# Nanobody substitutions against phosphoribosyl-ATP pyrophosphatase

The target is phosphoribosyl-ATP pyrophosphatase from Dinoroseobacter shibae.

Target sequence: MSVLARLEATIAARKGADPDSSWTAKLLAKGPEKCAEKFGEEAVEAIIEAVKGDRAKLTSEAADVLYHLLVMLAARDVALAEVLAELERREGISGISEKASR

Starting nanobody, numbered sequentially: QWQLVESGGGLVQAGGSLRLSCTASGFTVSKYTNGWYRQTAGNEREWVAFIKSDGRTSYADSVKGRFTISRDNAKNTVYLQMNSLKPEDTAVYYCATFRQDKTIEIAYWGQGTPVTVSS

This is the structural model for those sequences.
């Protein structure tokens, strides 16, 4: 099981838990708007480090971005597998639309 | 290497009691939030109880007044005392420890211990 799949499982386990038990539980309890806001904050941090060229800090911020992407997806019941399947679908359709599928 | 090992599950009649144990190795349980979760077939794990590093506890509504989470720091062990058991408490019970790492949360899970409550 990938590290992202393990993190997703952890996030799912915090859903509905006592908000005072963890900030992930608290964030999920506040709803999808707050989860999206937190994701945006981490994305900005990663952009800053990418522009600065600080490789170690960018790696750290990118990890935070991935975690909070999973939290935002979980707030709307979107599984990581659904996102990956969408990317795979786009790979299979690339360049030619001879099939009427999307 | 952080490890959690649950024990104490089994078959018990409704109204009975069980005590689950979760022994940690590789870290000190009292430094972190520890919890118990349970899972029935085809469903996601649901939280049951937490104990924070400062000793404060919390419980899911479905188990309040019947279940008690505690820990023994000398044995590096977290317990779940389950009283007045009901058939709907039948599940695999998992121990978890949560570590904060910057803005993310890492969970460590035990293997699970099955509990069956017969009517």
């Amino acid at each position: 099981m990938s590290v992202l799949a393990r993190l997703e499982a952890t996030i799912a386990a915090r859903k509905g838990a006592d908000p005072d038990s963890s900030w992930t539980a608290k964030l999920l309890a506040k709803g999808p708007e707050k989860c999206a806001e937190k994701f945006g904050e981490e994305a900005v941090e990663a952009i800053i480090e990418a522009v600065k060229g600080d490789r170690a800090k960018l790696t750290s911020e990118a990890a935070d971005v991935l975690y909070h992407l999973l939290v935002m997806l979980a707030a709307r019941d979107v599984a990581l597998a659904e996102v990956l399947a969408e990317l795979e679908r786009r790979e299979g359709i690339s360049g030619i639309s001879e099939k009427a599928s999307r | 290497q952080w490890q959690l090992v649950e024990s104490g599950g089994g078959l018990v009649q409704a109204g009975g009691s069980l005590r689950l144990s979760c022994t940690a190795s590789g870290f000190t349980v009292s430094k972190y939030t520890n919890g118990w979760y349970r899972q029935t077939a085809g469903n996601e794990r649901e939280w049951v109880a937490f104990i924070k590093s400062d000793g404060r506890t919390s419980y899911a509504d479905s188990v309040k007044g019947r279940f008690t989470i505690s820990r023994d720091n000398a044995k590096n062990t977290v317990y779940l005392q389950m009283n007045s058991l009901k058939p709907e408490d039948t599940a695999v019970y998992y121990c978890a420890t949560f570590r904060q790492d910057k803005t993310i949360e890492i969970a460590y899970w035990g293997q699970g211990t099955p509990v069956t409550v017969s009517s």

All structures and binding outcomes here are computed rather than measured.

## Trial 1: T103P and E105K

In the binder's CDR3, Thr103 hydrogen-bonds to target Asp64 and His68, while Glu105 forms a salt bridge with target Arg14 and a hydrogen bond with Ser22. With both replaced, computed binding goes down. No reliable pose emerges; lysine may repel Arg14, but its effect is not separated from proline's.

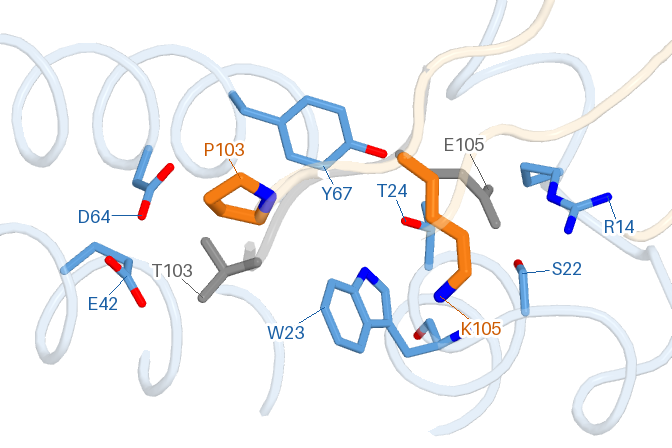
T103P and E105K are overlaid on the parent pose near target Arg14 and Asp64, with old side chains gray, new ones orange and target residues blue. These views use one predicted model apiece and draw its polar contacts as dashes; the discussion ignores those that don't recur across predictions.

## Trial 2: K52M and T103P

Lys52 in CDR2 hydrogen-bonds to the target's Asp20 backbone, and binder Thr103 lies against target Trp23, Lys38 and Glu42. Computed binding is essentially unchanged, so the parent sequence stays. Met52 meets target Ser21, and Pro103 rests on target Asp64, Tyr67 and His68. Binder Lys102 loses its salt bridges, perhaps offsetting the new contacts.

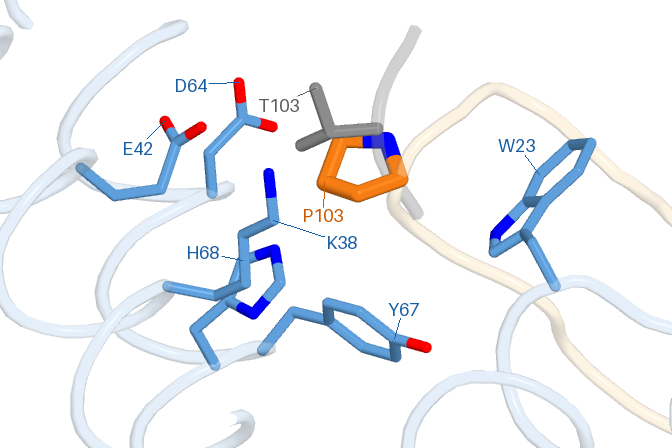
T103P is shown among target Trp23, Asp64, Tyr67 and His68.

## Trial 3: K102E

Lys102 in CDR3 forms salt bridges with target Glu61 and Asp64. Reversing its charge is predicted to impair binding. The new contacts are uncertain, but repulsion from these acidic residues is a likely cause.

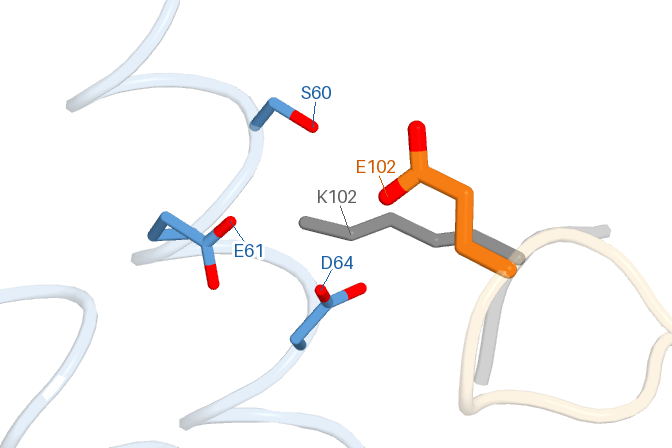
K102E appears beside target Ser60, Glu61 and Asp64.

## Trial 4: F50Y

Phe50 in CDR2 sits against target Arg14, Ala17 and Ser21. Tyrosine brings a predicted gain and enters the parent sequence. Tyr50 contacts target Asp18 and Ser21, suggesting that a ring with a hydroxyl suits this polar loop.

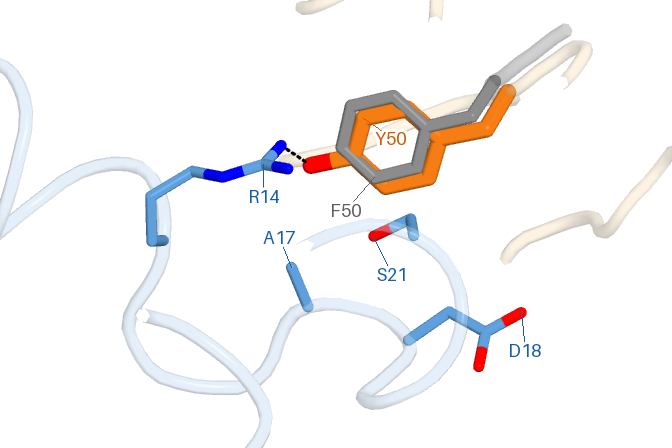
F50Y is drawn with target Arg14, Ala17, Asp18 and Ser21.

## Trial 5: T103H

Binder Thr103 touches target Lys38 and Glu42 and hydrogen-bonds to Asp64 and, through backbone, His68. Histidine is expected to reduce affinity. Its placement is unresolved, though the broad, polar ring may fit poorly between the target's helices.

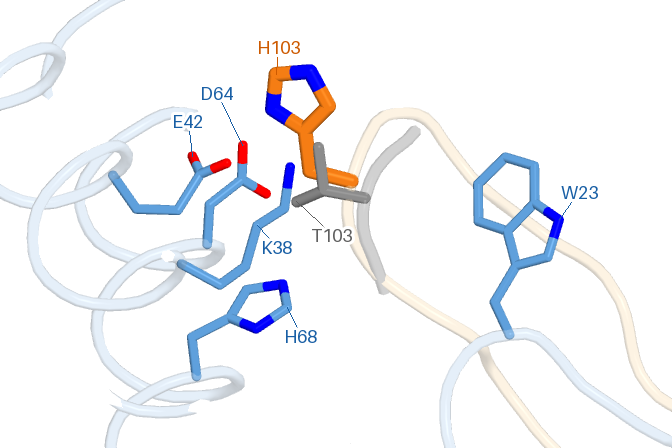
T103H is shown near target Lys38, Glu42, Asp64 and His68.

## Trial 6: F98P

Phe98 in CDR3 leans on target Arg14. Proline causes a large predicted loss. There is no dependable model of the complex, but the substitution removes a ring that can cover arginine and may also distort the base of the loop.

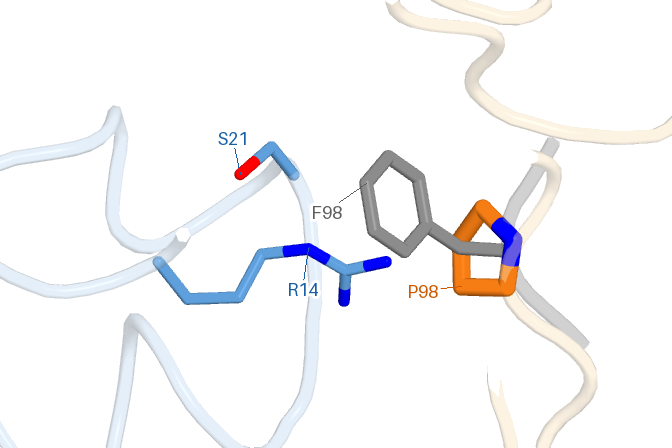
F98P appears with target Arg14 and Ser21.

## Trial 7: T33S and T103H

Thr33 in CDR1 only grazes target Ser21, while binder Thr103 hydrogen-bonds to target Asp64. The pair is inferior to the parent sequence by the score. Its pose is uncertain, and His103, already unfavorable alone, could account for the result.

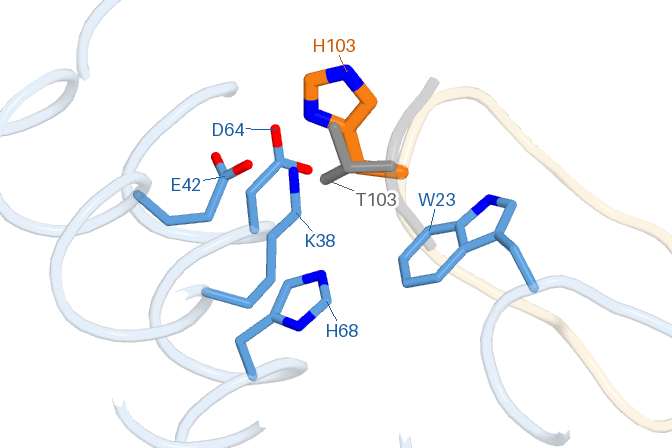
T103H is drawn among target Trp23, Glu42, Asp64 and His68.

## Trial 8: T33H and T103H

The same binder threonines, near target Ser21 and Asp64 respectively, both become histidine. Computed binding goes down. No contacts can be assigned with confidence. Neither substitution at position 33 rescues His103, and their own effects remain unknown.

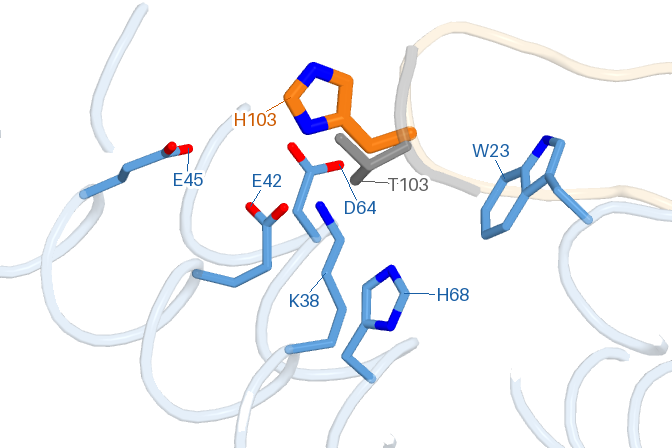
T103H is shown with target Lys38, Glu42, Glu45 and Asp64.

## Trial 9: Q100W and I104W

In CDR3, Gln100 brushes target Trp23, and Ile104 rests against target Asp64 and Tyr67. Two tryptophans are predicted to impair binding severely. The variant cannot be placed reliably; crowding is plausible, although either ring could be responsible.

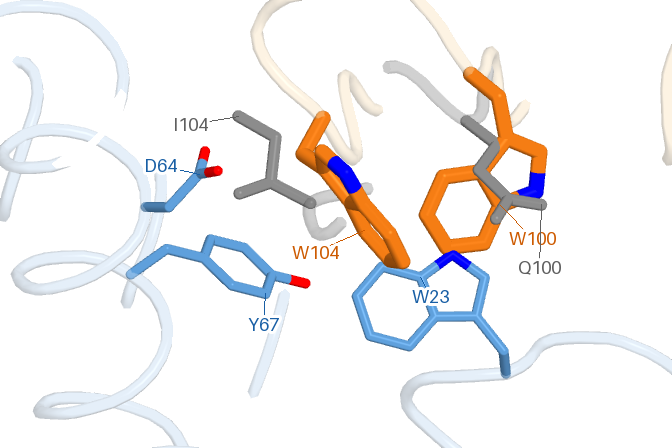
Q100W and I104W are overlaid on the parent pose beside target Trp23, Asp64 and Tyr67.

## Trial 10: Y50T and K102Y

Binder Tyr50 contacts target Asp18 and Ser21, and binder Lys102 pairs with target Glu61 and Asp64. Computed binding goes down sharply. The resulting geometry is unclear, but losing the CDR2 ring and the CDR3 positive charge may weaken separate patches at once.

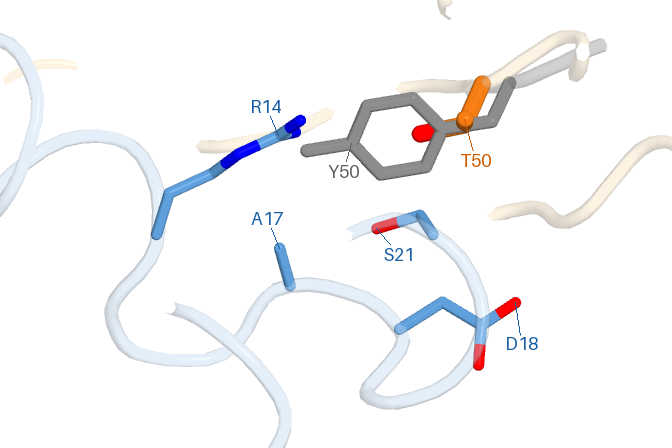
Y50T appears near target Arg14, Ala17, Asp18 and Ser21.

## Trial 11: I104Y

Binder Ile104, which lies against target Asp64 and Tyr67, now changes alone. Tyrosine is expected to reduce affinity greatly. Although no trustworthy pose results, this suggests that a large aromatic side chain fits badly against that helix.

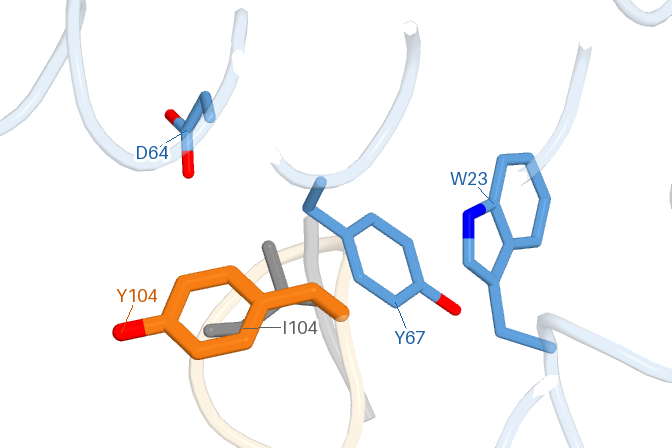
I104Y is drawn with target Trp23, Asp64 and Tyr67.

## Trial 12: I104L and E105D

Binder Ile104 touches target Asp64 and Tyr67, while its neighbor Glu105 bonds to target Arg14, Ser22 and, through backbone, Tyr67. These conservative substitutions produce a large predicted loss. The new contacts are unresolved. Since hydrophobicity and charge are preserved, branching at 104, reach at 105 or both probably matter.

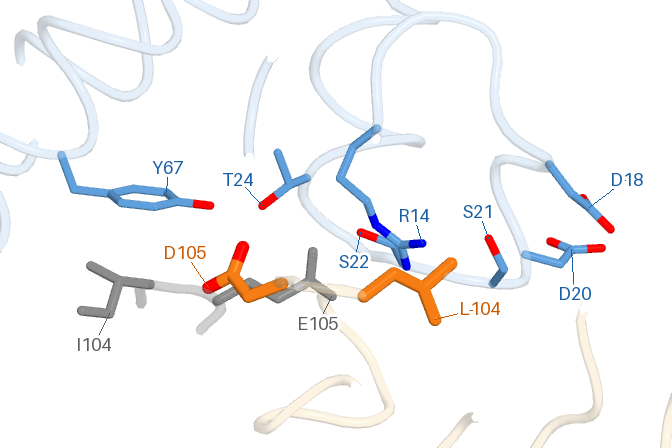
I104L and E105D are overlaid on the parent pose near target Arg14, Ser22 and Tyr67.

## Trial 13: S58H and I104K

Ser58 in CDR2 hydrogen-bonds to target Asp18, and binder Ile104 sits on target Asp64 and Tyr67. The variant is far inferior by the score. It has no convincing pose; histidine may disrupt a close polar contact, and flexible, charged lysine may replace isoleucine's packing poorly.

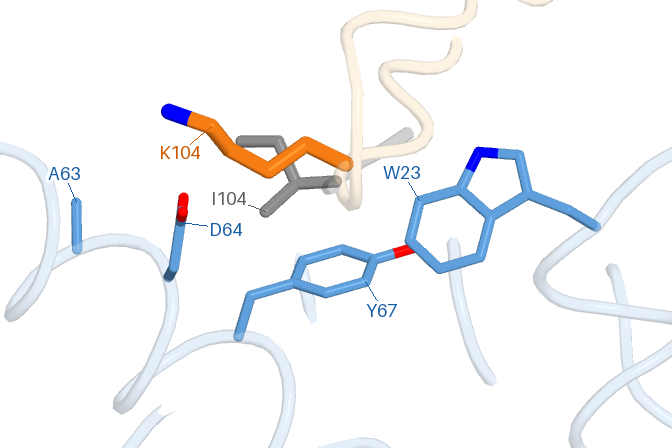
I104K is overlaid on the parent pose beside target Ala63, Asp64 and Tyr67.

## Trial 14: K52M and T103V

Binder Lys52 hydrogen-bonds to the target's Asp20 backbone, and binder Thr103 to target Asp64 and His68. Computed binding goes up, and both substitutions join the parent sequence.

Met52 lies against target Ser21. Val103 keeps the backbone hydrogen bond to target His68 and now packs against Asp64, while framework Tyr37 loses its hydrogen bond to target Arg14. Valine resembles threonine in shape, so the hydroxyl appears dispensable, but the gain belongs to the pair.

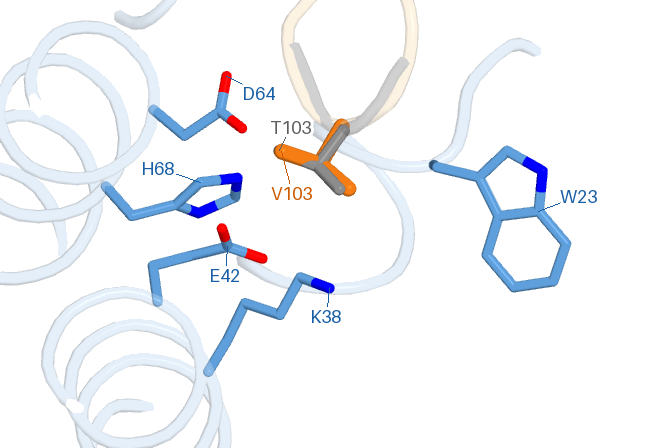
T103V is shown among target Trp23, Asp64 and His68.

## Trial 15: F98W and Q100M

Binder Phe98 covers target Arg14, whereas binder Gln100 scarcely reaches target Trp23. The substitutions are predicted to impair binding greatly. Without a reliable structure the cause stays open, though tryptophan may be too large for phenylalanine's place.

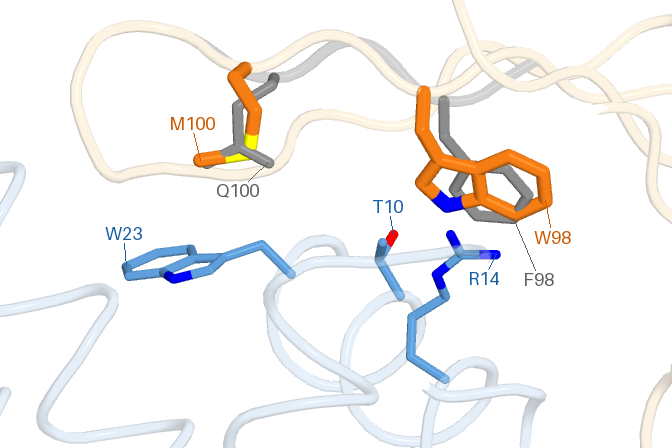
F98W and Q100M appear with target Thr10, Arg14 and Trp23.

## Trial 16: K102R and V103P

Binder Lys102 forms salt bridges with target Glu61 and Asp64, and binder Val103 contacts target Asp64 and His68. A large predicted loss follows. No dependable contacts explain it. Proline is tolerated alongside K52M in trial 2, so arginine, the loss of valine or the different background may be responsible.

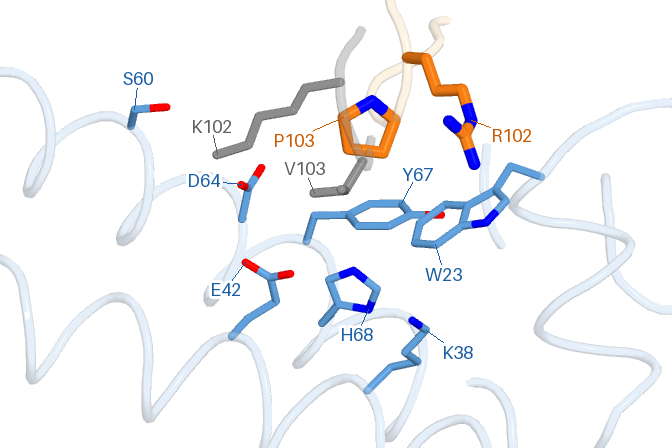
K102R and V103P are drawn near target Ser60, Asp64, Tyr67 and His68.

## Trial 17: F98W and E105Y

Binder Phe98 and Glu105 both engage target Arg14, and the glutamate also bonds to target Ser22 and Tyr67. Computed binding goes down steeply. The pose is uncertain, but tyrosine cannot supply the salt bridge, and two larger side chains may crowd the arginine.

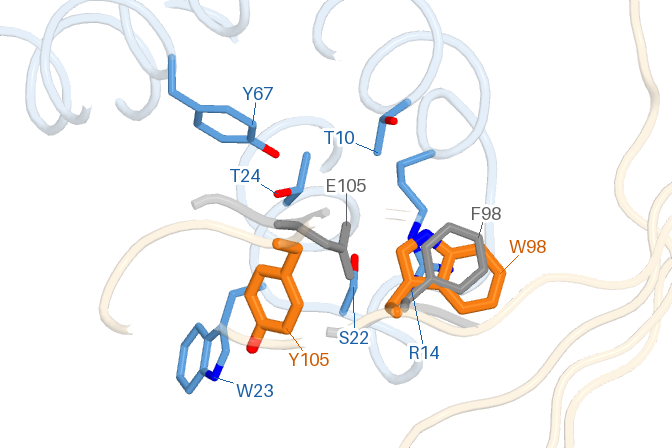
F98W and E105Y are overlaid on the parent pose near target Thr10, Arg14 and Ser22.

## Trial 18: V103I and I106F

In CDR3, Val103 contacts target Asp64 and His68, while Ile106 makes only marginal contact with target Thr10. The pair is expected to enhance affinity greatly and is carried forward.

Ile103 nestles against target Trp23, Tyr67 and His68, and Phe106 reaches Val3, Arg6 and Leu7 on the target's first helix. Binder Phe98 and Glu105 gain contact with target Thr10, and Glu105 adds a hydrogen bond to target Thr24. Losses include the salt bridge from binder Lys102 to target Asp64. Broader hydrophobic packing probably outweighs them, although neither substitution is tested alone.

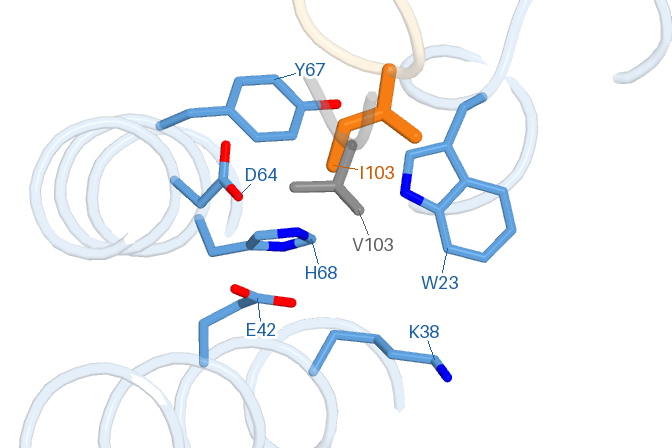
V103I is shown with target Trp23, Asp64, Tyr67 and His68.

## The design with F50Y, K52M, T103I and I106F

The best design overall carries these four substitutions. It is far superior to the start by the score, and its interface is predicted with confidence.

Final sequence: QWQLVESGGGLVQAGGSLRLSCTASGFTVSKYTNGWYRQTAGNEREWVAYIMSDGRTSYADSVKGRFTISRDNAKNTVYLQMNSLKPEDTAVYYCATFRQDKIIEFAYWGQGTPVTVSS

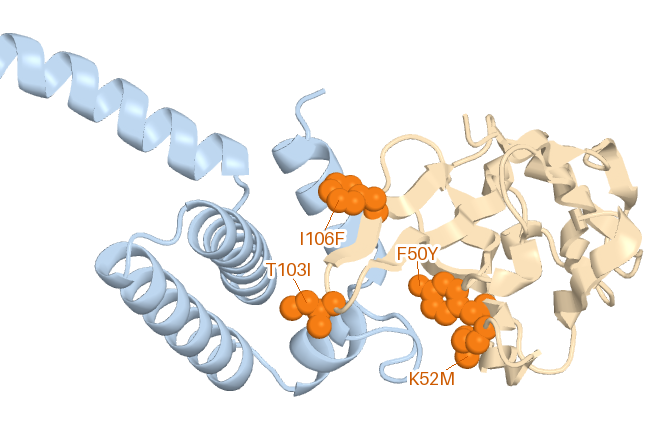
The whole complex shows the target in pale blue and the binder in pale orange, with side chains that differ from the start as orange spheres.

## What this target wants from a binder

The predictions favor a CDR3 that lays hydrophobic side chains on the target's helices: isoleucine at 103 against target Trp23, Tyr67 and His68, isoleucine at 104 against Tyr67, and phenylalanine at 106 against Val3, Arg6 and Leu7. They also favor surrounding target Arg14 with binder Phe98 and Glu105, which supply a ring and a negative charge.

Along the target loop from Ala17 to Ser21, the preferred CDR2 has Tyr50, Met52 and the small, polar Ser58. Tyr50, which hydrogen-bonds to target Arg14 in the final model, is the only predicted gain isolated to one substitution. Framework Tyr37, Trp47 and Trp109 add aromatic contacts.

Single substitutions argue against proline at binder position 98, glutamate at 102, histidine at 103 and tyrosine at 104. Paired substitutions advise, less directly, against enlarging Phe98 or replacing Ile104 and Glu105 even conservatively. Added bulk is favored selectively, and the largest predicted gain comes where it meets nonpolar target surface.